# Fitting a minibinder to an acidic, partly aromatic face of archease

An exposed aromatic ring gains from being covered, whereas a carboxylate pays a price for losing its water. The site considered here, on the protein archease, put the two side by side, with phenylalanines lying among aspartates and glutamates. A binder had to cover the rings while leaving the charges either solvated or paired.

The target sequence was: MKGFEFFDVTADAGFWAYGHDLEEVFENAALAMFEVMTDTSLVEAAEERRVEITSEDRVSLLYDWLDELLFIHDTEFILFSKFKVKIDEKDDGLHLTGTAMGEEIKEGHERRDEVKAVTFHMMEILDEDGLIKARVILDL

The starting minibinder, 78 residues long, was: SKLEEAVSEVNEALDEAKEAISKVKTEKAAMDIKEAYMKKVKAIIDANQDMSKADLKELKQVIFDFVNQYRDLVSLKY

This is the structural model for those sequences.
């Protein structure tokens, strides 16, 4: 089973990302976002980018995680296809250390949609019987 | 303030980019200019990582706005 499922949203892209813990949900949400933009199976996980984020809660952390990946994509011209996330709870909030792996955009990559922004619109993280899922809507 | 200085530097670089893009005649040349200026803008962001999280988000939003404006411009012009 894929770690995410897309749903219909007029003019935008929406998905649910799934995981058995929050880290897996974040990894699958990142993969879903890049699947909007390209066929991630055609993106080699050759170059690494590291991300460190602190946020007040799980929803803000998810937003910041996806937003930072989009920022790196837009400013460094790289597509990602593999992600690793660690999340620690601390007194000052949630701390994420993450790795995204991919390669520079090149002619062999599929051009799908462009993501304009990650949005808080209807963003939600739910814990249902040992499965965590997150809803994300991307502005195209 | 430090935010105001960083926003000013980013906006100045982006204005230079828009001016340079207005002078070229191909999408390839426009993309090359965008890439050079995004690298410059990223360096400004990297130099200001000690700003508050809210200020950094505001600064990044300026960059997202430009990227989206560029996409619209290129689709109409070329």
């Amino acid at each position: 089973m894929k770690g995410f499922e897309f749903f219909d949203v007029t003019a935008d892209a929406g998905f649910w990302a799934y995981g058995h813990d929050l880290e897996e949900v974040f990894e699958n949400a990142a993969l879903a976002m890049f699947e909007v933009m390209t066929d991630t199976s055609l993106v080699e996980a050759a170059e690494e980018r590291r991300v460190e984020i602190t946020s007040e809660d799980r929803v803000s952390l998810l937003y910041d995680w996806l937003d930072e990946l989009l920022f790196i994509h837009d400013t460094e011209f790289i597509l990602f296809s593999k992600f690793k996330v660690k999340i620690d709870e601390k007194d000052d909030g949630l701390h994420l250390t993450g790795t995204a792996m991919g390669e520079e955009i090149k002619e062999g990559h599929e051009r799908r949609d462009e993501v304009k922004a990650v949005t808080f619109h209807m963003m939600e993280i739910l814990d249902e019987d040992g499965l965590i899922k997150a809803r994300v809507i991307l502005d195209l | 303030s430090k935010l105001e200085e960083a926003v000013s530097e980013v906006n100045e670089a982006l204005d230079e980019a828009k001016e340079a893009i207005s002078k070229v005649k191909t999408e390839k040349a426009a993309m090359d200019i965008k890439e050079a200026y995004m690298k410059k803008v990223k360096a400004i962001i990297d130099a200001n990582q000690d700003m508050s999280k809210a200020d950094l988000k505001e600064l990044k939003q300026v960059i997202f706005d430009f990227v989206n404006q560029y996409r619209d411009l290129v689709s109409l012009k070329y």

All the structures and effects on binding that follow came from computational prediction, and none was measured in a laboratory.

The binder met archease with its second and third helices. Helix 2 lay against target T75, E76 and F77, helix 3 ran past the target acids D64, E68, D74 and E114, and both touched target F71. Each mutant was made from, and compared with, the best design up to that point, which I will call the parent.

## The ends of helix 3 and the surface around target F77

We begin with a mutant that combined K53N and K60Y in helix 3. Binder K53 had made a hydrogen bond to target S55 and a salt bridge to D64, while binder K60 had paired with target E68 and leaned on F71. The predicted outcome was a large loss of affinity. No reliable bound arrangement emerged, so there were no new contacts to inspect. Taking two positive charges away from an acidic surface was a plausible cause, though the blame could not be divided between the changes.

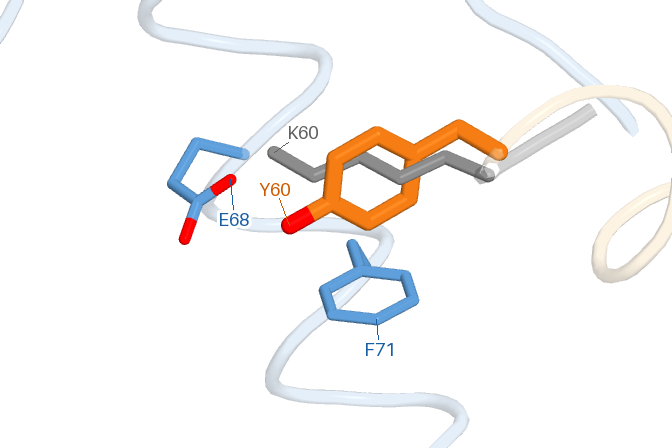
Binder K60Y is laid onto the parent's pose near target E68 and F71, with the old side chain gray, the new one orange and target residues blue. In every panel, a dashed line is a polar contact in that particular model; only those that persist from model to model count as bonds in the text.

Next came Y78R, at the binder's C-terminus, where the tyrosine had made no lasting contact with archease. For this variant, the interface was predicted to bind better, and it became the parent. The arginine found no steady partner either, although the distant binder K60 gained a salt bridge to target D67. Extra positive charge may have suited an acidic target, but the local contacts offered no explanation.

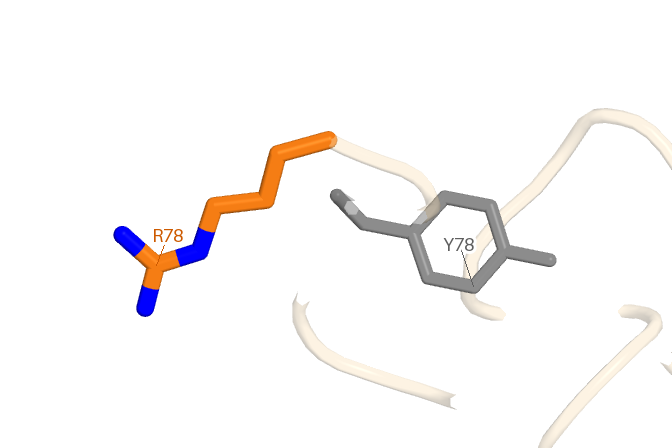
Binder Y78R is shown with no target residue near enough to be drawn.

K53L and K57L put leucines in place of two lysines. In the parent, binder K53 reached the backbone of target T54 as well as S55 and D64, and binder K57 rested against target Y63 and hydrogen-bonded to it. Together, the changes greatly weakened predicted affinity for the target. The binder could no longer be placed with confidence. Leucine offers neither a charge nor a side-chain hydrogen bond, which probably made the pair a poor match for this polar patch.

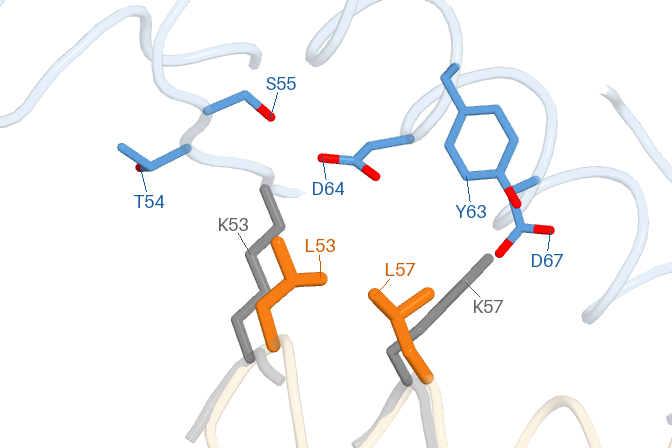
Binder K53L and K57L are overlaid on the parent's pose, with target T54, S55, Y63, D64 and D67.

Over on helix 2, M38Y replaced a methionine that had lain against target F77. In this mutant, the binder's modelled hold on the target was weaker. The tyrosine still met F77, but the whole binder shifted. Binder M31 came against target R111, binder K34 and E35 left target F77, and binder K42 lost its salt bridge to target E76. A bulky, rigid ring apparently could not fit without displacing its neighbours.

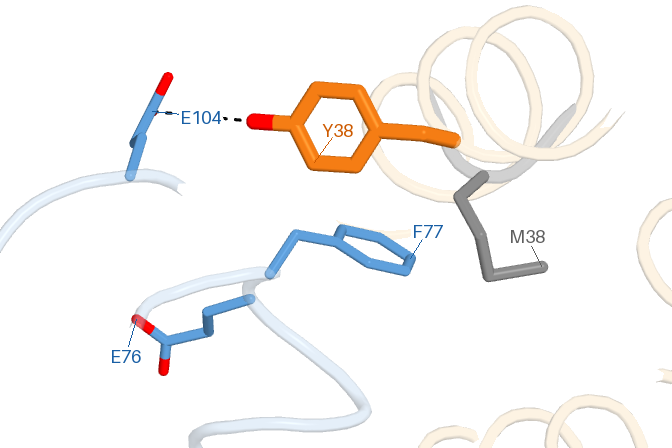
Binder M38Y appears with target E76, F77 and E104, the parent being laid onto the mutant's pose.

K53N was then made alone, at the lysine that touched target T54, S55 and D64. This variant gave a loss of predicted affinity. The asparagine only grazed target T54. Binder K57 took over the salt bridge to target D64 but gave up its hydrogen bond to target Y63, and binder K60 lost its pairing with target D67. A new hydrogen bond from binder R71 to the backbone of target V115 was evidently too little compensation. In this parent, the lysine seemed to secure one end of helix 3.

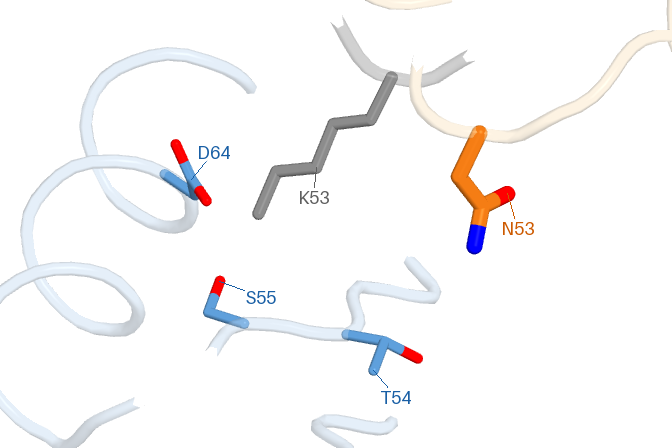
Binder K53N is shown beside target T54, S55 and D64.

E35D and I63E altered one contact with each phenylalanine, since binder E35 had touched target F77 and binder I63 had touched target F71. When both were made, computed binding went down sharply, and no dependable pose remained. I would suspect the carboxylate at position 63, set against an aromatic ring and near target acids, but the shortening at position 35 may also have contributed.

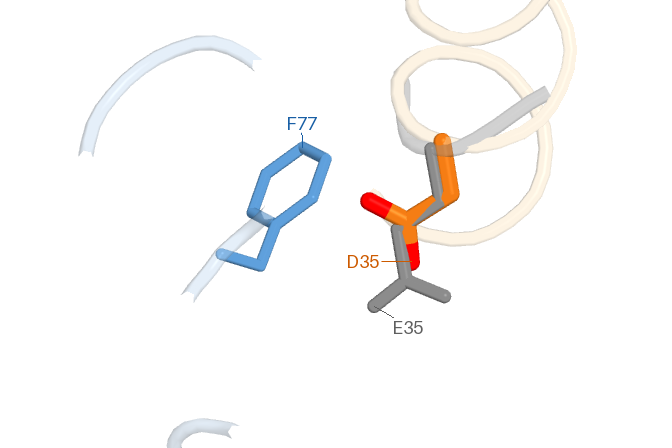
Binder E35D is overlaid on the parent's pose next to target F77.

Another pair was K57A with R71H. Binder K57 had contacted target Y63, and binder R71 had formed salt bridges with both target D74 and E114. The predicted result was a severe loss of affinity, with the binder's position left uncertain. Histidine is shorter than arginine and mostly neutral, so it probably could not link the two acids, and alanine had little to offer the tyrosine. The two effects were not separated.

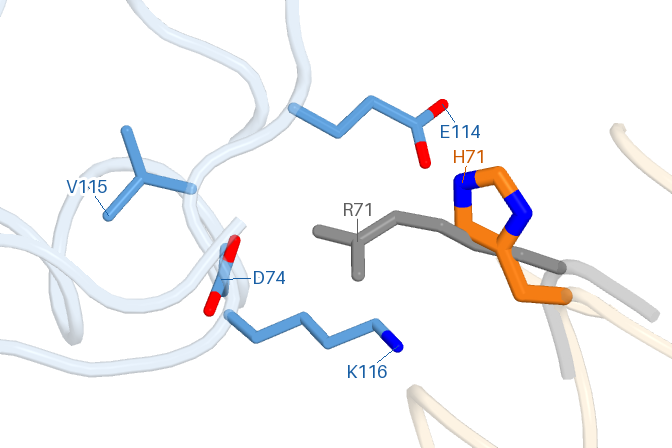
Binder R71H is laid onto the parent's pose among target D74, E114, V115 and K116.

## The target surface from F71 to F77

I45W changed the helix 2 isoleucine that sat against target F71. For this mutant, the interface was predicted to bind far better, and the tryptophan was carried forward. Binder W45 touched the same phenylalanine, and its broad indole ring probably covered more of it. Meanwhile, binder K53 lost its bonds to target S55 and D64, and binder K57 lost its hydrogen bond to target Y63. Better aromatic packing seemed to outweigh those polar links.

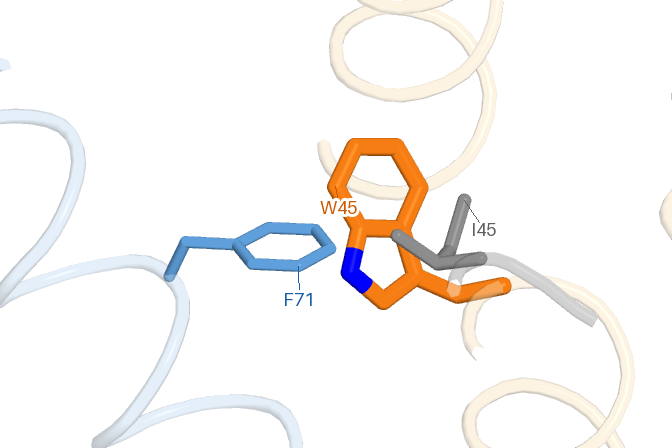
Binder I45W is shown with target F71.

One helical turn away, K42Y replaced a lysine that had lain along target E76 and formed a salt bridge with it. This change weakened the expected affinity by a wide margin. The tyrosine only brushed target T75 and E76. The position faced an acid, and a stiff, neutral ring presumably could supply neither the charge nor the flexible fit of lysine.

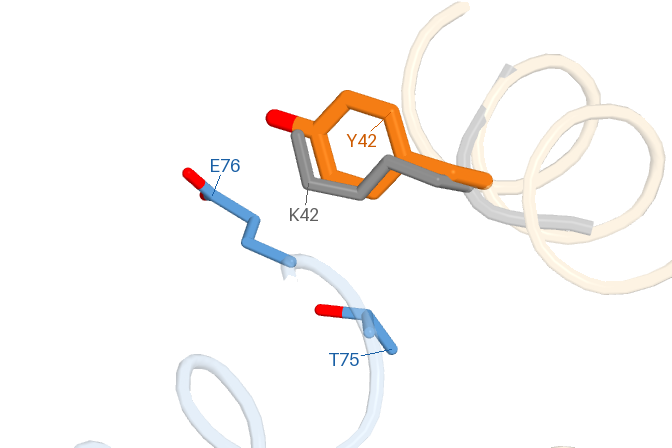
Binder K42Y appears beside target T75 and E76.

M38V and S75K arrived together. Binder M38 had nestled against target T75 and F77, whereas binder S75, late in helix 3, had no regular partner. In this mutant, the binder's predicted hold was stronger, and both changes passed into the parent. The valine kept both of the methionine's contacts, and the new lysine paired with target E114, although binder K53 let go of the target T54 backbone. A compact fit, the added salt bridge or both could have been responsible.

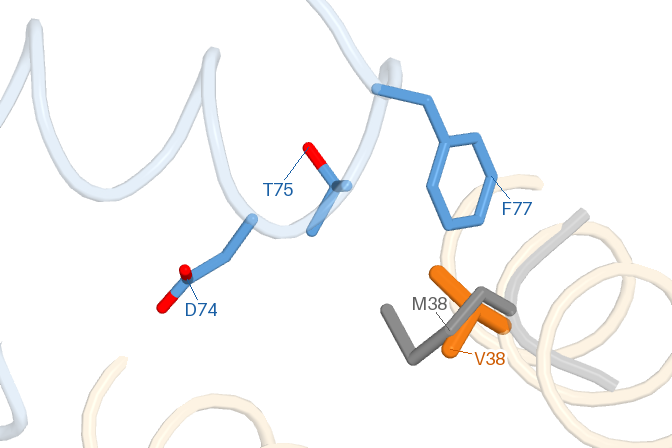
Binder M38V is shown with target D74, T75 and F77.

The following mutant combined W45F, at the tryptophan covering target F71, with V67K, at a valine resting on target D74. It showed a large loss in computed affinity and yielded no trustworthy complex. The smaller ring may have covered less of F71. A lysine near an aspartate sounds attractive, but there may have been no room for it where the valine sat. Either change could have done the damage.

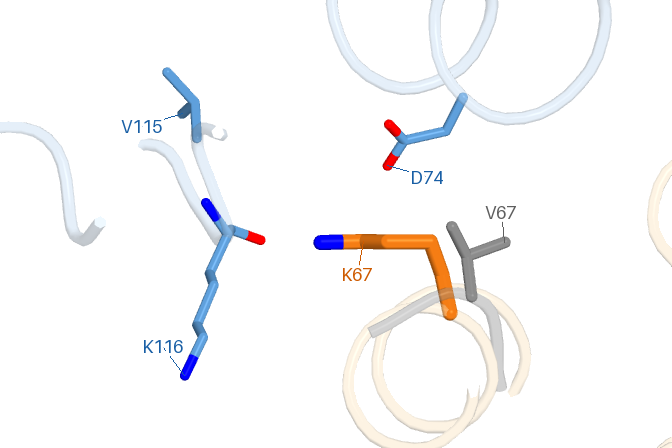
Binder V67K is overlaid on the parent's pose, with target D74, V115 and K116.

E35K reversed the charge of a binder residue that lay against target F77. With this change, predicted binding stayed about where it was, and the parent was kept. The lysine touched F77 just as the glutamate had, suggesting that the contact used the methylene groups common to both and depended little on the charge at the tip.

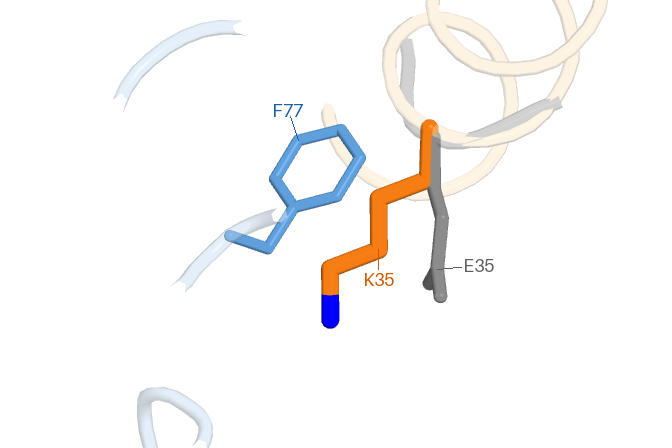
Binder E35K appears next to target F77.

V38L lengthened the valine that touched target T75 and F77. The predicted outcome was a loss of affinity. The leucine retained F77 but no longer sat against T75. Taken with the earlier tyrosine, this suggested a confined space that accepted a compact valine or a pliable methionine more readily than a side chain with bulk farther from the backbone.

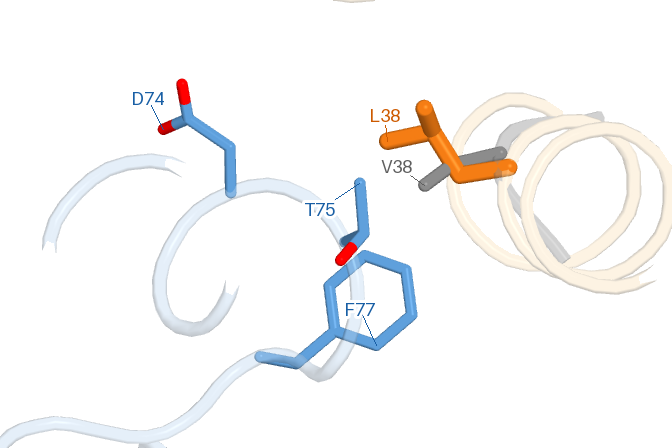
Binder V38L is shown among target D74, T75 and F77.

Next door, K39R exchanged a lysine that, in this parent, also leaned on target F77. The modelled interface bound much as before, so the lysine stayed. Arginine kept the contact, and binder K53 regained its hydrogen bond to the target T54 backbone. The two long, positive side chains appeared to do the same job.

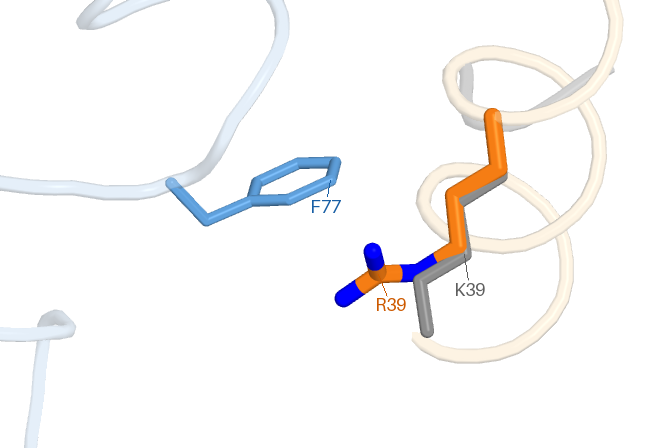
Binder K39R is drawn with target F77.

## The target's R111 to K116 stretch and the neighbouring surface

Y70L replaced a helix 3 tyrosine that had no persistent contact with archease. The change improved predicted affinity for the target and was carried forward. The leucine did not settle against the target either, but binder D72 gained a salt bridge to target K116. The change may have adjusted how the binder's own helices sat together, although the contacts did not establish a cause.

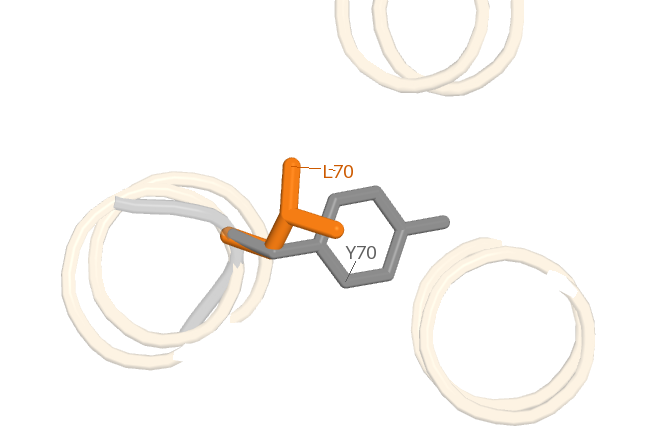
Binder Y70L is shown with no target residue within drawing distance.

K39R was tried again in this new parent, where the lysine still touched target F77. The binder's computed hold was essentially unchanged, and the change was not kept. Arginine once more lay against the ring, which supported the idea that the two residues were interchangeable here.

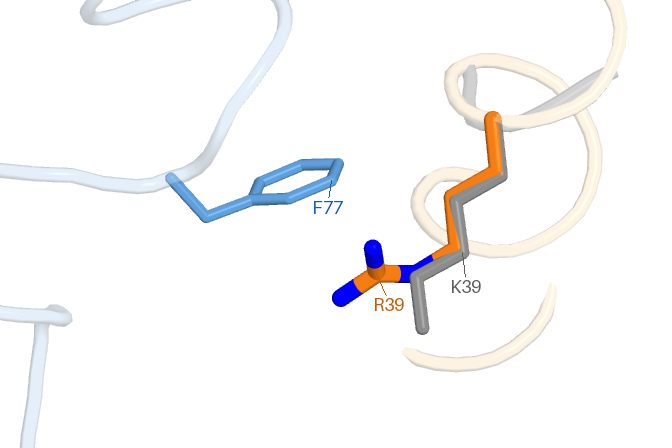
Binder K39R appears alongside target F77.

E27D shortened a helix 2 glutamate that had formed a salt bridge with target R111. This variant came out roughly level with the parent in predicted affinity, and the glutamate stayed. The aspartate made no stable contact, presumably for lack of reach. Exposed salt bridges compete with water, and this one seemed to be worth little.

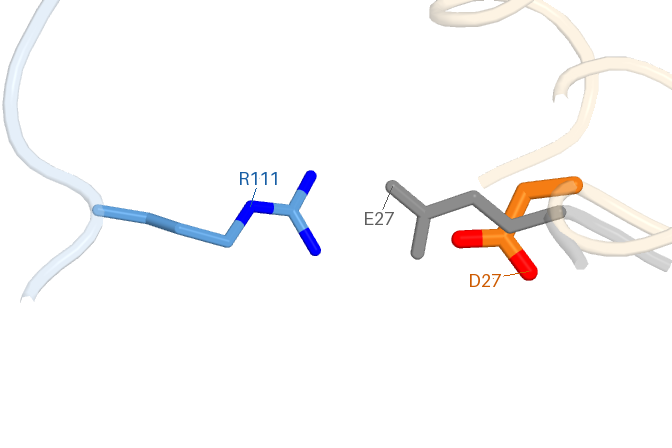
Binder E27D is shown with target R111.

K60R altered the lysine that paired with target D67 and E68 and rested on F71. With arginine there, expected binding stayed about the same, so the parent stood. The arginine kept those interactions, added a hydrogen bond to the backbone of target D67 and lay against target E68. Lysine had probably already supplied what mattered, a positive charge on a long stem.

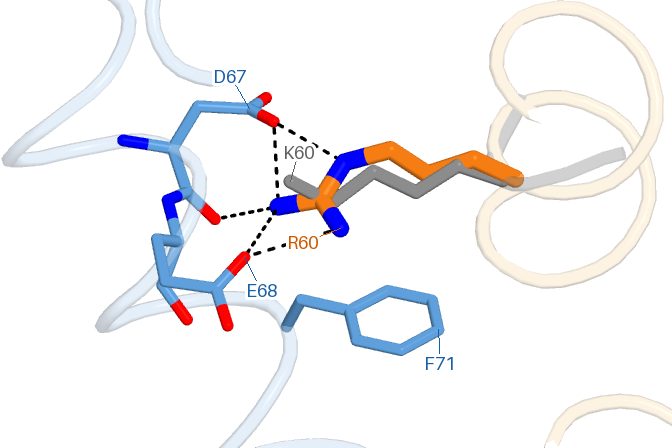
Binder K60R is drawn among target D67, E68 and F71.

D72W put a large aromatic residue in place of the aspartate paired with target K116. The predicted outcome was no appreciable change in affinity, and the aspartate was retained. The tryptophan found no steady partner, and binder R71 also lost its salt bridge to target E114. Neither pairing seemed essential here, which cautioned against crediting the Y70L gain to the bridge with target K116.

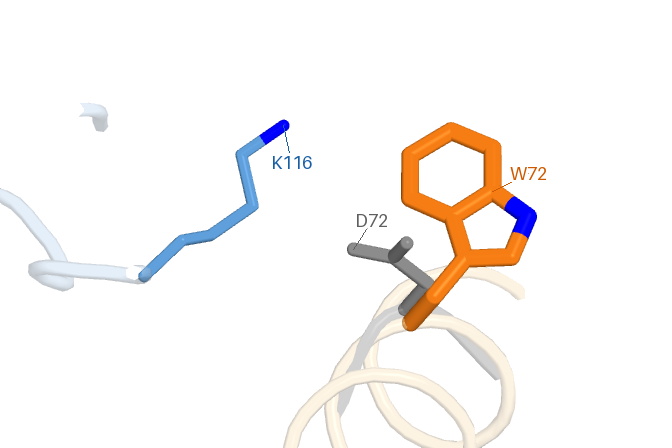
Binder D72W appears near target K116.

## The interface as a whole

The best design in the series carried M38V, I45W, Y70L, S75K and Y78R. It was predicted to bind far better than the starting binder, and its interface was modelled with confidence.

Its sequence was: SKLEEAVSEVNEALDEAKEAISKVKTEKAAMDIKEAYVKKVKAIWDANQDMSKADLKELKQVIFDFVNQLRDLVKLKR

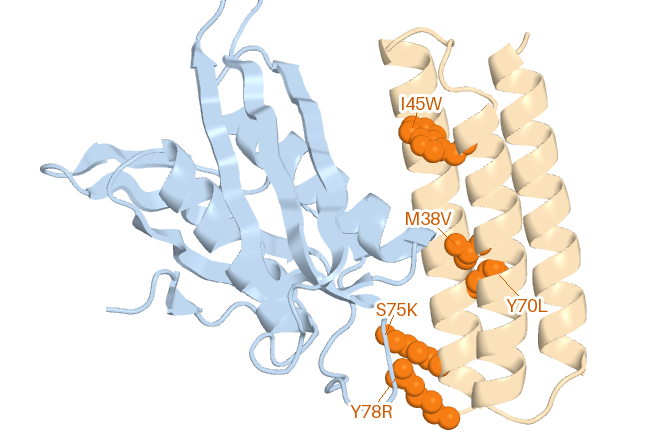
The whole final complex is shown with the target pale blue, the binder pale orange and the side chains that differ from the start as orange spheres.

So what did archease ask of a binder? Above all, the predictions favored generous hydrophobic cover for target F71, with tryptophan at binder position 45 supported by I63 and F64. Beside target T75 and F77, they favored a compact residue such as valine at binder position 38. Binder positions 35 and 39 were more forgiving and accepted other long, charged side chains.

Around that core, the predictions favored positive charge facing the acids. That meant binder K42 for target E76, lysine or arginine at binder position 60 for target D67 and E68, and binder R71 for target D74, although the case for charge at 60 and 71 rested on contacts and double mutants. In the final complex, binder K75 and R78 both paired with target E114, and leucine was preferred to tyrosine at binder position 70 despite making no direct contact. The salt bridges to target R111 and K116 appeared dispensable.

The predictions argued against tyrosine or leucine at binder position 38 and, less certainly, against charges at the hydrophobic positions 63 and 67. They also disfavored replacing lysines that were paired with target acids by neutral side chains.